The target is an Hsp20/alpha crystallin family protein from Gammaproteobacteria.

Target sequence: MATRKIDKNDWQHYFDHLSSVMPTFLTEIEVAGLDIGDQVEGEWVPLTGISYDPNDDVLTVEIDNGKVLHNIRNPQEVVVDEDDAGLHSIEVKCGYGHLHILKLKTPLDLPPAK

Starting minibinder sequence: SPLSEEERRYRYLRRVFRRLMREFIIAYFEGRLDDAERVLEEMEELVKEMPEKQFFIIYRWLRRHLEEAQ

Predicted structure:
């Protein structure tokens, strides 16, 4: 099990690649903050995409083909948890003091980018 | 259908974790840093029993907040 910080300059490419190769996954979305405690925003919901817009500085998690969008504004740090089975989770710290955690129900074996 | 034993255990442990997090937050904002430390020690023992890595991630993040306040 290994965590890896994704450099901000690589976020758009990383998430574009992830979204291009992933099938629909069940994901659990958890948000923690000293002002809100630990909140489960979605429990095993269908993850259909993730993108980062550097112009708006927003990381968007697309649920159920866009029926629900989980927007993370001013993301400051992206850390992924990977091992031989694949990607297990993505954690994002935002500038509003919240930690967003996306847990994949089954690990995603992410092929290399072209 | 009825919850599995693993699902019941997960829900129980998550409930305990959320209670400890609330206790930490209260102590932290009231300036009771020794009490906040004791709650973090309880959370540390709890997360050792939890295979779900997100709880260790949140615990570590809370510990950094306490360290910065000291």
């Amino acid at each position: 099990m290994a965590t890896r910080k994704i450099d901000k300059n690589d976020w758009q490419h990383y998430f574009d690649h992830l979204s291009s190769v992933m099938p629909t996954f069940l994901t659990e979305i958890e948000v923690a903050g000293l002002d809100i405690g630990d909140q489960v925003e979605g429990e095993w919901v269908p993850l259909t995409g993730i993108s980062y817009d550097p112009n708006d500085d927003v990381l968007t998690v697309e649920i159920d083909n866009g029926k629900v969008l989980h927007n993370i504004r001013n993301p400051q740090e992206v850390v992924v948890d990977e091992d031989d089975a694949g990607l297990h989770s993505i954690e994002v710290k935002c500038g509003y003091g919240h930690l967003h955690i996306l847990k994949l129900k089954t690990p995603l074996d992410l092929p290399p980018a072209k | 259908s009825p919850l599995s034993e693993e699902e019941r255990r997960y829900r129980y442990l998550r409930r305990v974790f959320r209670r400890l997090m609330r206790e930490f937050i209260i102590a932290y904002f009231e300036g009771r840093l020794d009490d906040a430390e004791r709650v973090l020690e309880e959370m540390e023992e709890l997360v050792k029993e939890m295979p779900e890595k997100q709880f260790f991630i949140i615990y570590r993040w809370l510990r950094r907040h306490l360290e910065e306040a000291q």

All structures and binding outcomes described here are computational predictions, and none has been measured.

The first mutant, Y10F+R18Q+F24H+R64F, pushes predicted binding downward. In the starting design, binder Tyr10 hydrogen-bonds to target Glu28, and binder Arg18 to the backbone of target Asp38. Losing the tyrosine hydroxyl and a positive charge beside these acidic residues may be costly, but the mutant cannot be placed reliably on the target, and no single substitution can be blamed. The starting design remains the current lead.

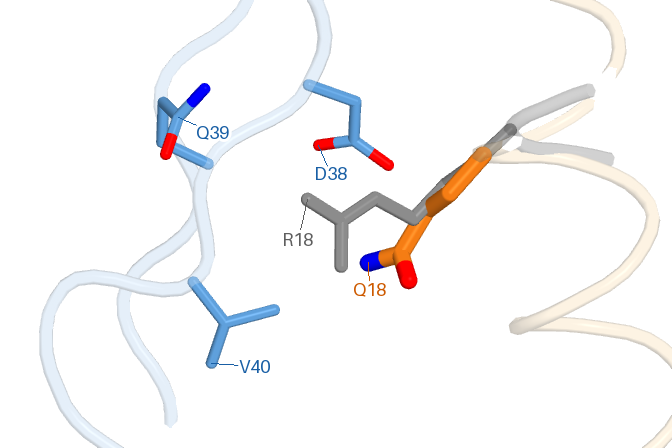
R18Q near target Asp38, Gln39 and Val40, with the old side chain in gray, the new one in orange and target residues in blue. Throughout, dashed lines are the polar contacts of just the one model drawn; a bond that most other predictions lack is treated as absent in the text.

The R18K mutant is predicted to leave the binder about as able to bind the target as before. Lysine still rests against target Asp38 but loses the backbone hydrogen bond, while binder Arg14 gains a salt bridge to target Glu30. Retaining a long, positive side chain plausibly keeps the exchange neutral. The substitution is not carried forward.

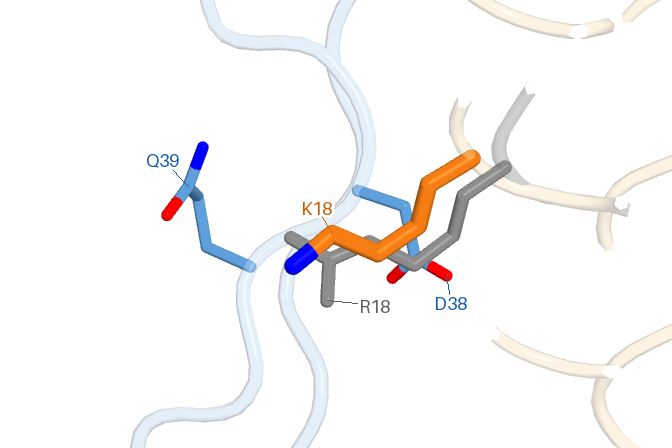
R18K beside target Asp38 and Gln39.

With I25F, computed affinity is lower than that of the current lead. Binder Ile25, on helix 1, lies against Leu34 in a target loop, whereas the mutant has no dependable binding pose. Both side chains are hydrophobic, so the bulk or shape of the ring is the likelier problem. Isoleucine stays.

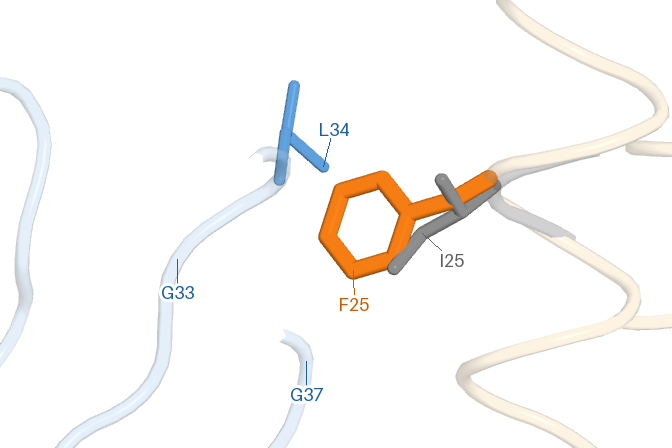
I25F laid onto the earlier design's pose, near target Gly33, Leu34 and Gly37.

Relative to the current lead, I25M+I57A+I58V+W61S weakens the modelled association and is set aside. On helix 3 of the lead, Ile57 contacts target Glu91, Ile58 meets target Ala32 and Ile101, and Trp61 covers target Ala32, Gly33 and Leu99. Shrinking all three probably strips away nonpolar packing, although the mutant's placement is too uncertain to confirm this.

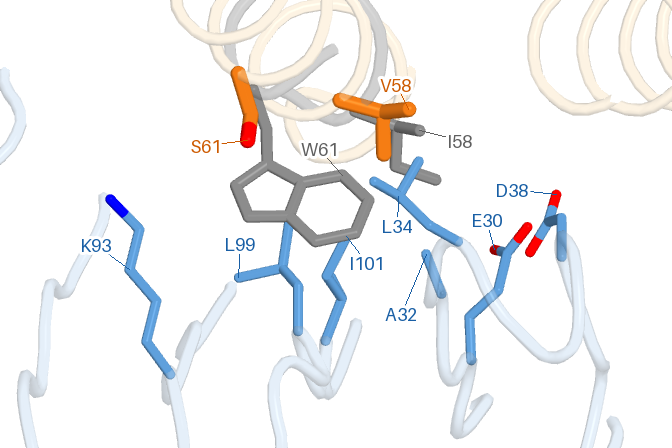
W61S and I58V superimposed on the earlier design's pose, with target Ala32, Leu34, Leu99 and Ile101.

K53Y renders the binder neither more nor less potent in predicted binding. Binder Lys53, on helix 3, touches target Met1 and forms a salt bridge with target Asp81. Tyrosine gives up the charge pair but lies against both residues, so packing may compensate. The current lead keeps its lysine.

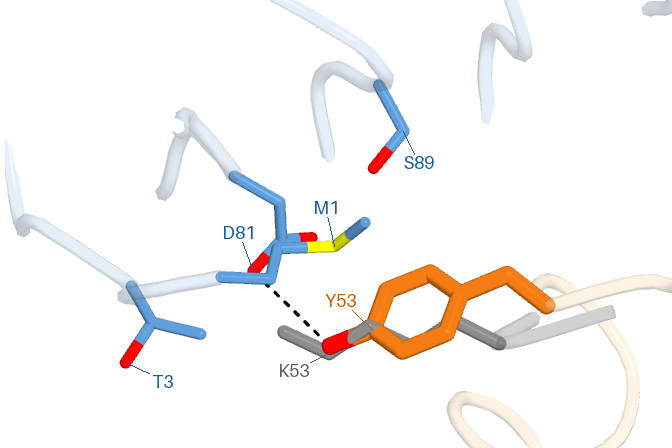
K53Y with target Met1, Thr3, Asp81 and Ser89.

For the W61F mutant, binding is expected to improve greatly, and it becomes the current lead. The smaller ring keeps tryptophan's contacts with target Gly33 and Leu99 but leaves target Ala32. Elsewhere, binder Arg18 gains salt bridges to target Glu30 and Asp38, and binder Gln54 hydrogen-bonds to target Lys103. Binder Tyr10 and Arg14 lose their bonds to target Glu28, and binder Glu7 no longer sits near the like-charged target Glu43. Phenylalanine may fit this patch more easily, letting the helices settle differently against the target's strands.

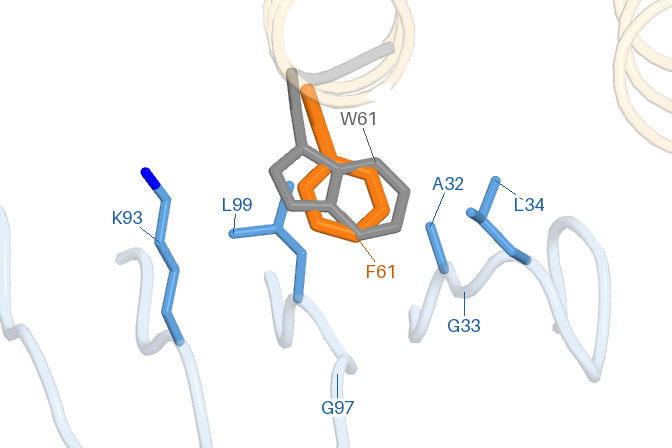
W61F among target Ala32, Gly33, Lys93 and Leu99.

Overall, M21F+F29Y+K53R+F61W moves predicted binding downward and is not kept. Binder Phe21 adds a contact with target Ala32, while binder Tyr29 and Arg53 preserve contacts with target Leu34 and Asp81, respectively. With tryptophan back against target Ala32, binder Arg18 loses target Glu30 and binder Gln54 trades target Lys103 for Glu28. The reversion is the natural suspect, since that exchange has been tested alone, though the other substitutions may contribute.

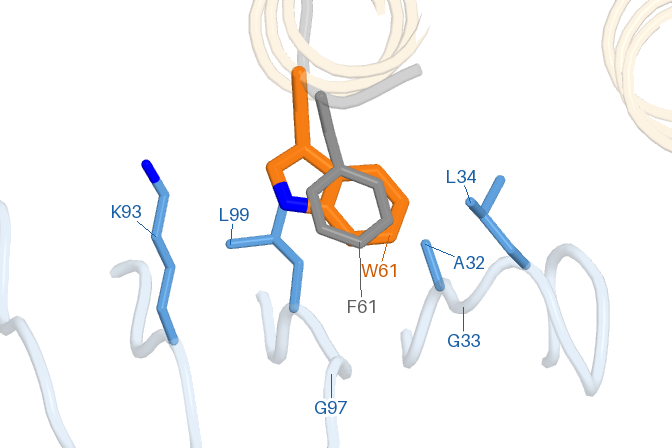
F61W among target Ala32, Gly33, Leu34 and Leu99.

The L62F mutant is predicted to leave the binder less able to bind. Binder Leu62, on helix 3, only grazes target Leu34. Phenylalanine presses against both Gly33 and Leu34 of the target, and neighboring binder Phe61 exchanges target Gly33 for Lys93. The added ring may crowd this edge of the interface despite making more contact. Leucine is retained.

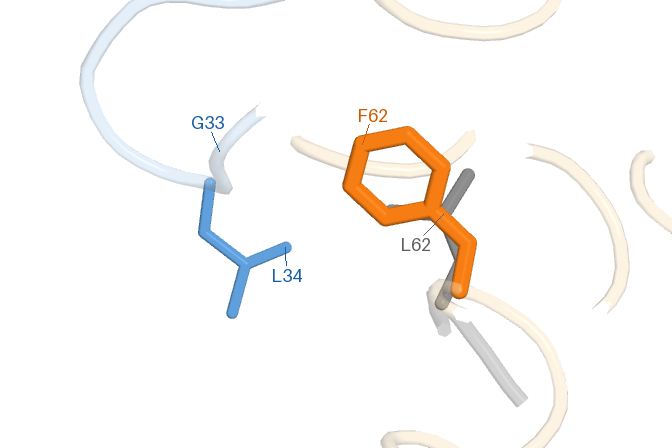
L62F beside target Gly33 and Leu34.

With R18Y+I25L+E52F+H65F, computed affinity is far lower, and the current lead stands. Tyrosine cannot reproduce the salt bridges from binder Arg18 to target Glu30 and Asp38. Binder Ile25 and His65, both partners of target Leu34, also change shape, while binder Glu52, in a loop, has little contact to lose. No reliable complex emerges, so the cause remains unresolved.

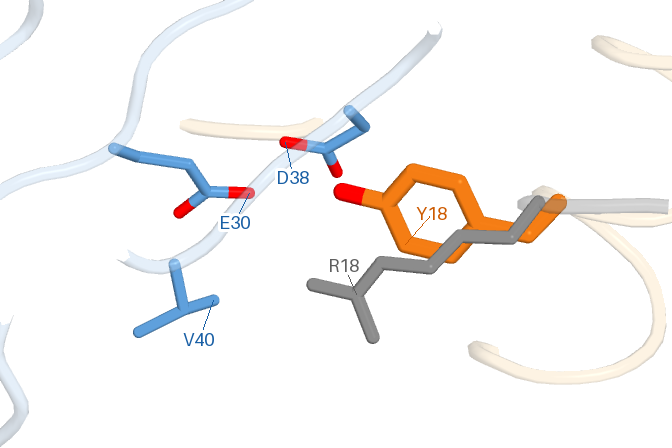
R18Y overlaid on the earlier design's pose, near target Glu30, Asp38 and Val40.

Relative to the current lead, F24T+Y28A+F29M+K53R sharply weakens the predicted association and is discarded. In the lead, binder Tyr28 and Phe29 lie against target Leu34, with binder Phe24 at the fringe. Removing all three rings may leave that leucine poorly covered, whereas K53R preserves the charge facing target Asp81. This is only an inference, as the mutant has no trustworthy pose.

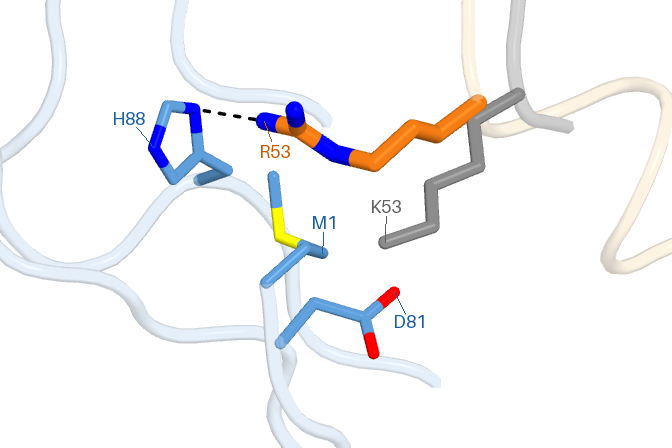
K53R with target Met1, Asp81 and His88.

E49R+I57L+I58V renders the binder much less potent in modelled binding and is not adopted. Binder Leu57 still meets target Glu91 and binder Val58 still meets target Ala32, but both lose the isoleucines' contact with target Ile101. Binder Arg18 also loses its salt bridges, and new polar contacts from binder Tyr10, Arg11 and Arg14 apparently do not compensate. Binder position 49, on helix 2, makes no lasting contact either way, so thinner packing over target Ile101 is a plausible cause.

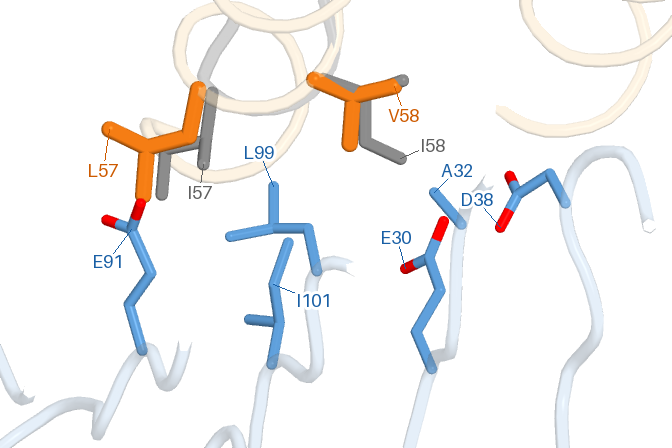
I58V and I57L facing target Ala32, Glu91, Leu99 and Ile101.

For the F29Y+K53L+Y59E+F61W mutant, binding is expected to deteriorate severely, leaving the current lead unchanged. Leucine cannot replace the salt bridge from binder Lys53 to target Asp81, and the less favored tryptophan returns. Binder Tyr59 has no stable target contact, but glutamate there adds negative charge to a binder that faces an acidic surface. Without a credible pose, these possibilities remain conjecture.

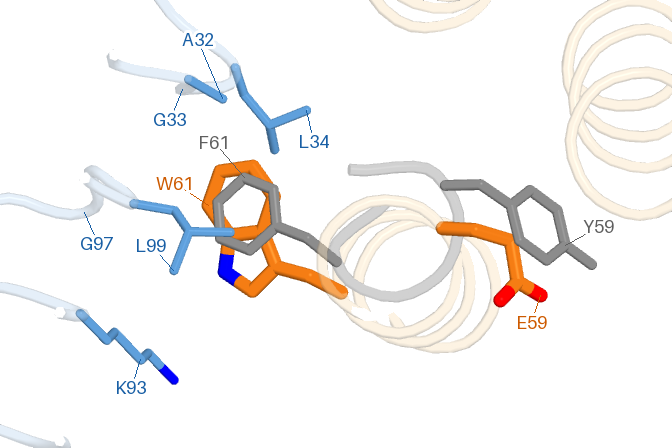
F61W and Y59E, shown with target Ala32, Gly33, Leu34 and Leu99.

Taken together, I25G+I57L+L62V pushes predicted binding upward, and all three substitutions enter the current lead. Binder Gly25 nearly relinquishes target Leu34, while binder Val62 now settles against it, and binder Leu57 retains target Glu91 and Ile101. Binder Arg18 swaps its salt bridges for a hydrogen bond to the backbone of target Asp38, binder Phe17 reaches that same aspartate, and binder Arg14 pairs with target Glu30. Smaller side chains may let the target loop seat more comfortably, although no substitution is isolated. Leu57 is evidently tolerated in this binder, which casts suspicion on I58V in the earlier triple mutant.

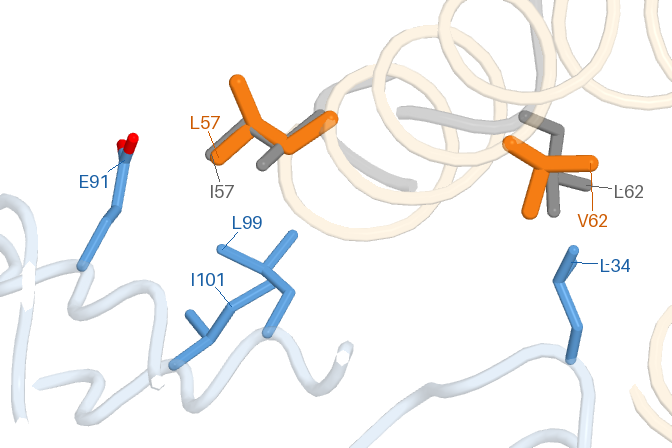
I57L and L62V with target Leu34, Glu91, Leu99 and Ile101.

The Y28V+Q54R+H65L+E67D mutant is predicted to leave the binder better able to bind, and it becomes the current lead. Binder Arg54 keeps glutamine's contact with target Ile101 and adds salt bridges to target Glu28 and Glu30. Binder Leu65 replaces histidine against target Leu34, binder Val28 scarcely reaches that residue, and binder position 67 stays outside the interface. Charge pairing is an attractive explanation, but the more hydrophobic contact at position 65 could share the credit.

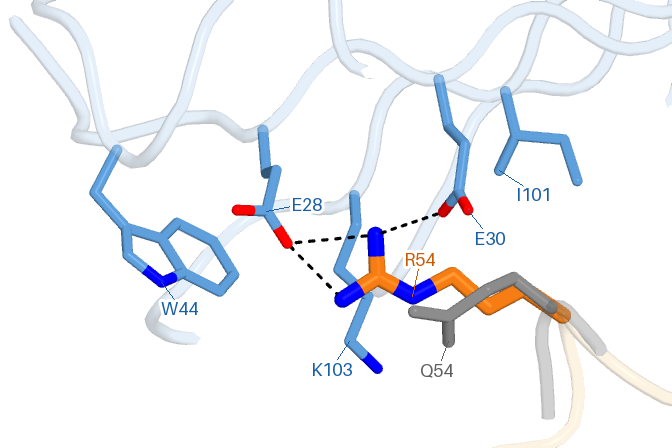
Q54R near target Glu28, Glu30, Trp44, Ile101 and Lys103.

With G25I+F29Y+I58V+L65E, computed affinity falls far below that of the current lead, which is retained. Binder Val58 keeps target Ala32 and picks up Asp38 but loses Glu30 and Ile101. Binder Tyr29 gives up phenylalanine's contacts with target Leu34 and Asp35, binder Ile25 meets target Gly37, and binder Glu65 puts a charge against nonpolar target Leu34. The salt bridge from binder Arg14 to target Glu30 also disappears. Packing seems to suffer at both the loop and the strands.

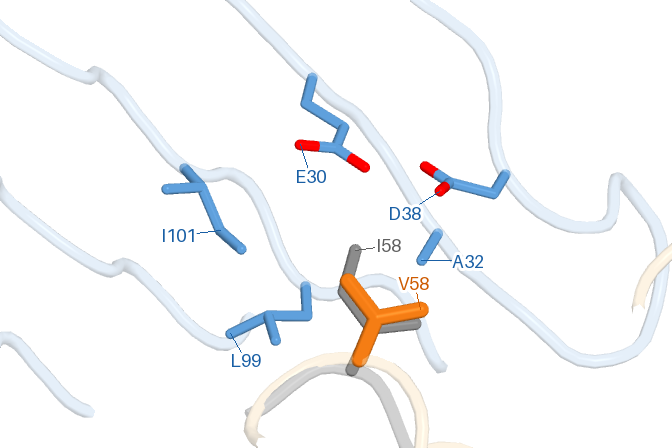
I58V among target Glu30, Ala32, Asp38 and Ile101.

Relative to the current lead, F17H+F29I+E41R weakens the modelled association and is not carried forward. Binder His17 adds a hydrogen bond to target Asp38, but binder Arg18 loses its own to that residue's backbone. Binder Ile29 holds target Leu34 without reaching Asp35, and the leucine gains binder Val28 as a partner while losing binder Val62. Binder position 41, on helix 2, has no consistent target contact before or after. The new interactions apparently do not repay those lost.

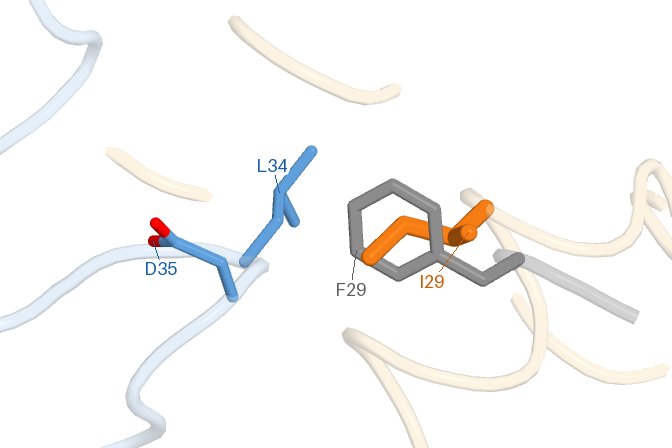
F29I beside target Leu34 and Asp35.

V62F renders the binder far less potent in predicted binding and is rejected. Binder Val62 rests against target Leu34, whereas the phenylalanine mutant cannot be positioned with confidence. Phenylalanine alone has now fared worse than both leucine and valine here, suggesting too little room for a ring beside the target loop.

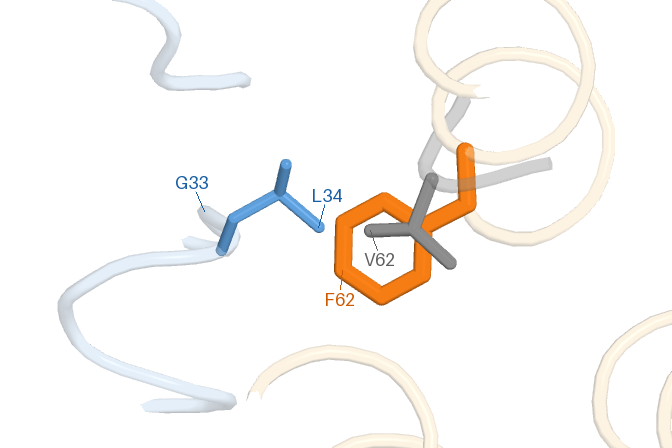
V62F beside target Gly33 and Leu34.

The best design overall carries I25G+Y28V+Q54R+I57L+W61F+L62V+H65L+E67D. It is predicted to bind far better than the starting design, and its interface is modelled with confidence.

Final minibinder sequence: SPLSEEERRYRYLRRVFRRLMREFGIAVFEGRLDDAERVLEEMEELVKEMPEKRFFLIYRFVRRLLDEAQ

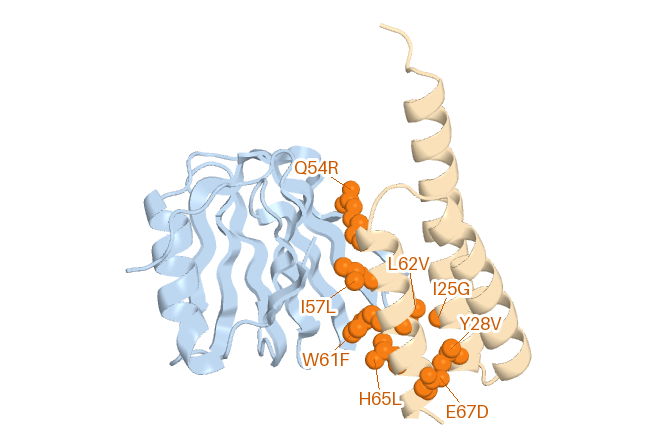
The whole final complex, with the target in pale blue, the binder in pale orange and side chains that differ from the start as orange spheres.

Against this target, the predictions favor well-fitted hydrophobic side chains bordered by positive charge. On the target's strands, binder Ile58 covers Glu30, Ala32 and Ile101, binder Leu57 meets Glu91, and binder Phe61 lies against Lys93, Gly97, His98 and Leu99. Phenylalanine in place of tryptophan at position 61 is the only gain traced to a single substitution. Position 58 appears to need the reach of isoleucine, since every mutant with valine there fares worse, although valine is never tested alone.

Around target Leu34, the favored binder supplies nonpolar contact through Phe24, Phe29, Val62 and Leu65, with small residues at positions 25 and 28. Phenylalanine at binder position 25 or 62 is disfavored even on its own. Replacing binder Phe29 or placing a charge at position 65 also looks unfavorable, though that evidence comes only from combined substitutions.

The target's acidic residues are best matched, in these models, by long basic side chains. Binder Arg14 and Arg54 pair with target Glu28 and Glu30, binder Lys53 pairs with target Asp81, and binder Arg18 hydrogen-bonds to the backbone of target Asp38, against which binder Phe17 and Met21 also rest. There is some latitude, since lysine at binder position 18 and tyrosine at 53 are each about neutral in the starting design. The predictions favor keeping this charge complementarity while avoiding both extra bulk beside the Leu34 loop and thinner packing over target Ile101.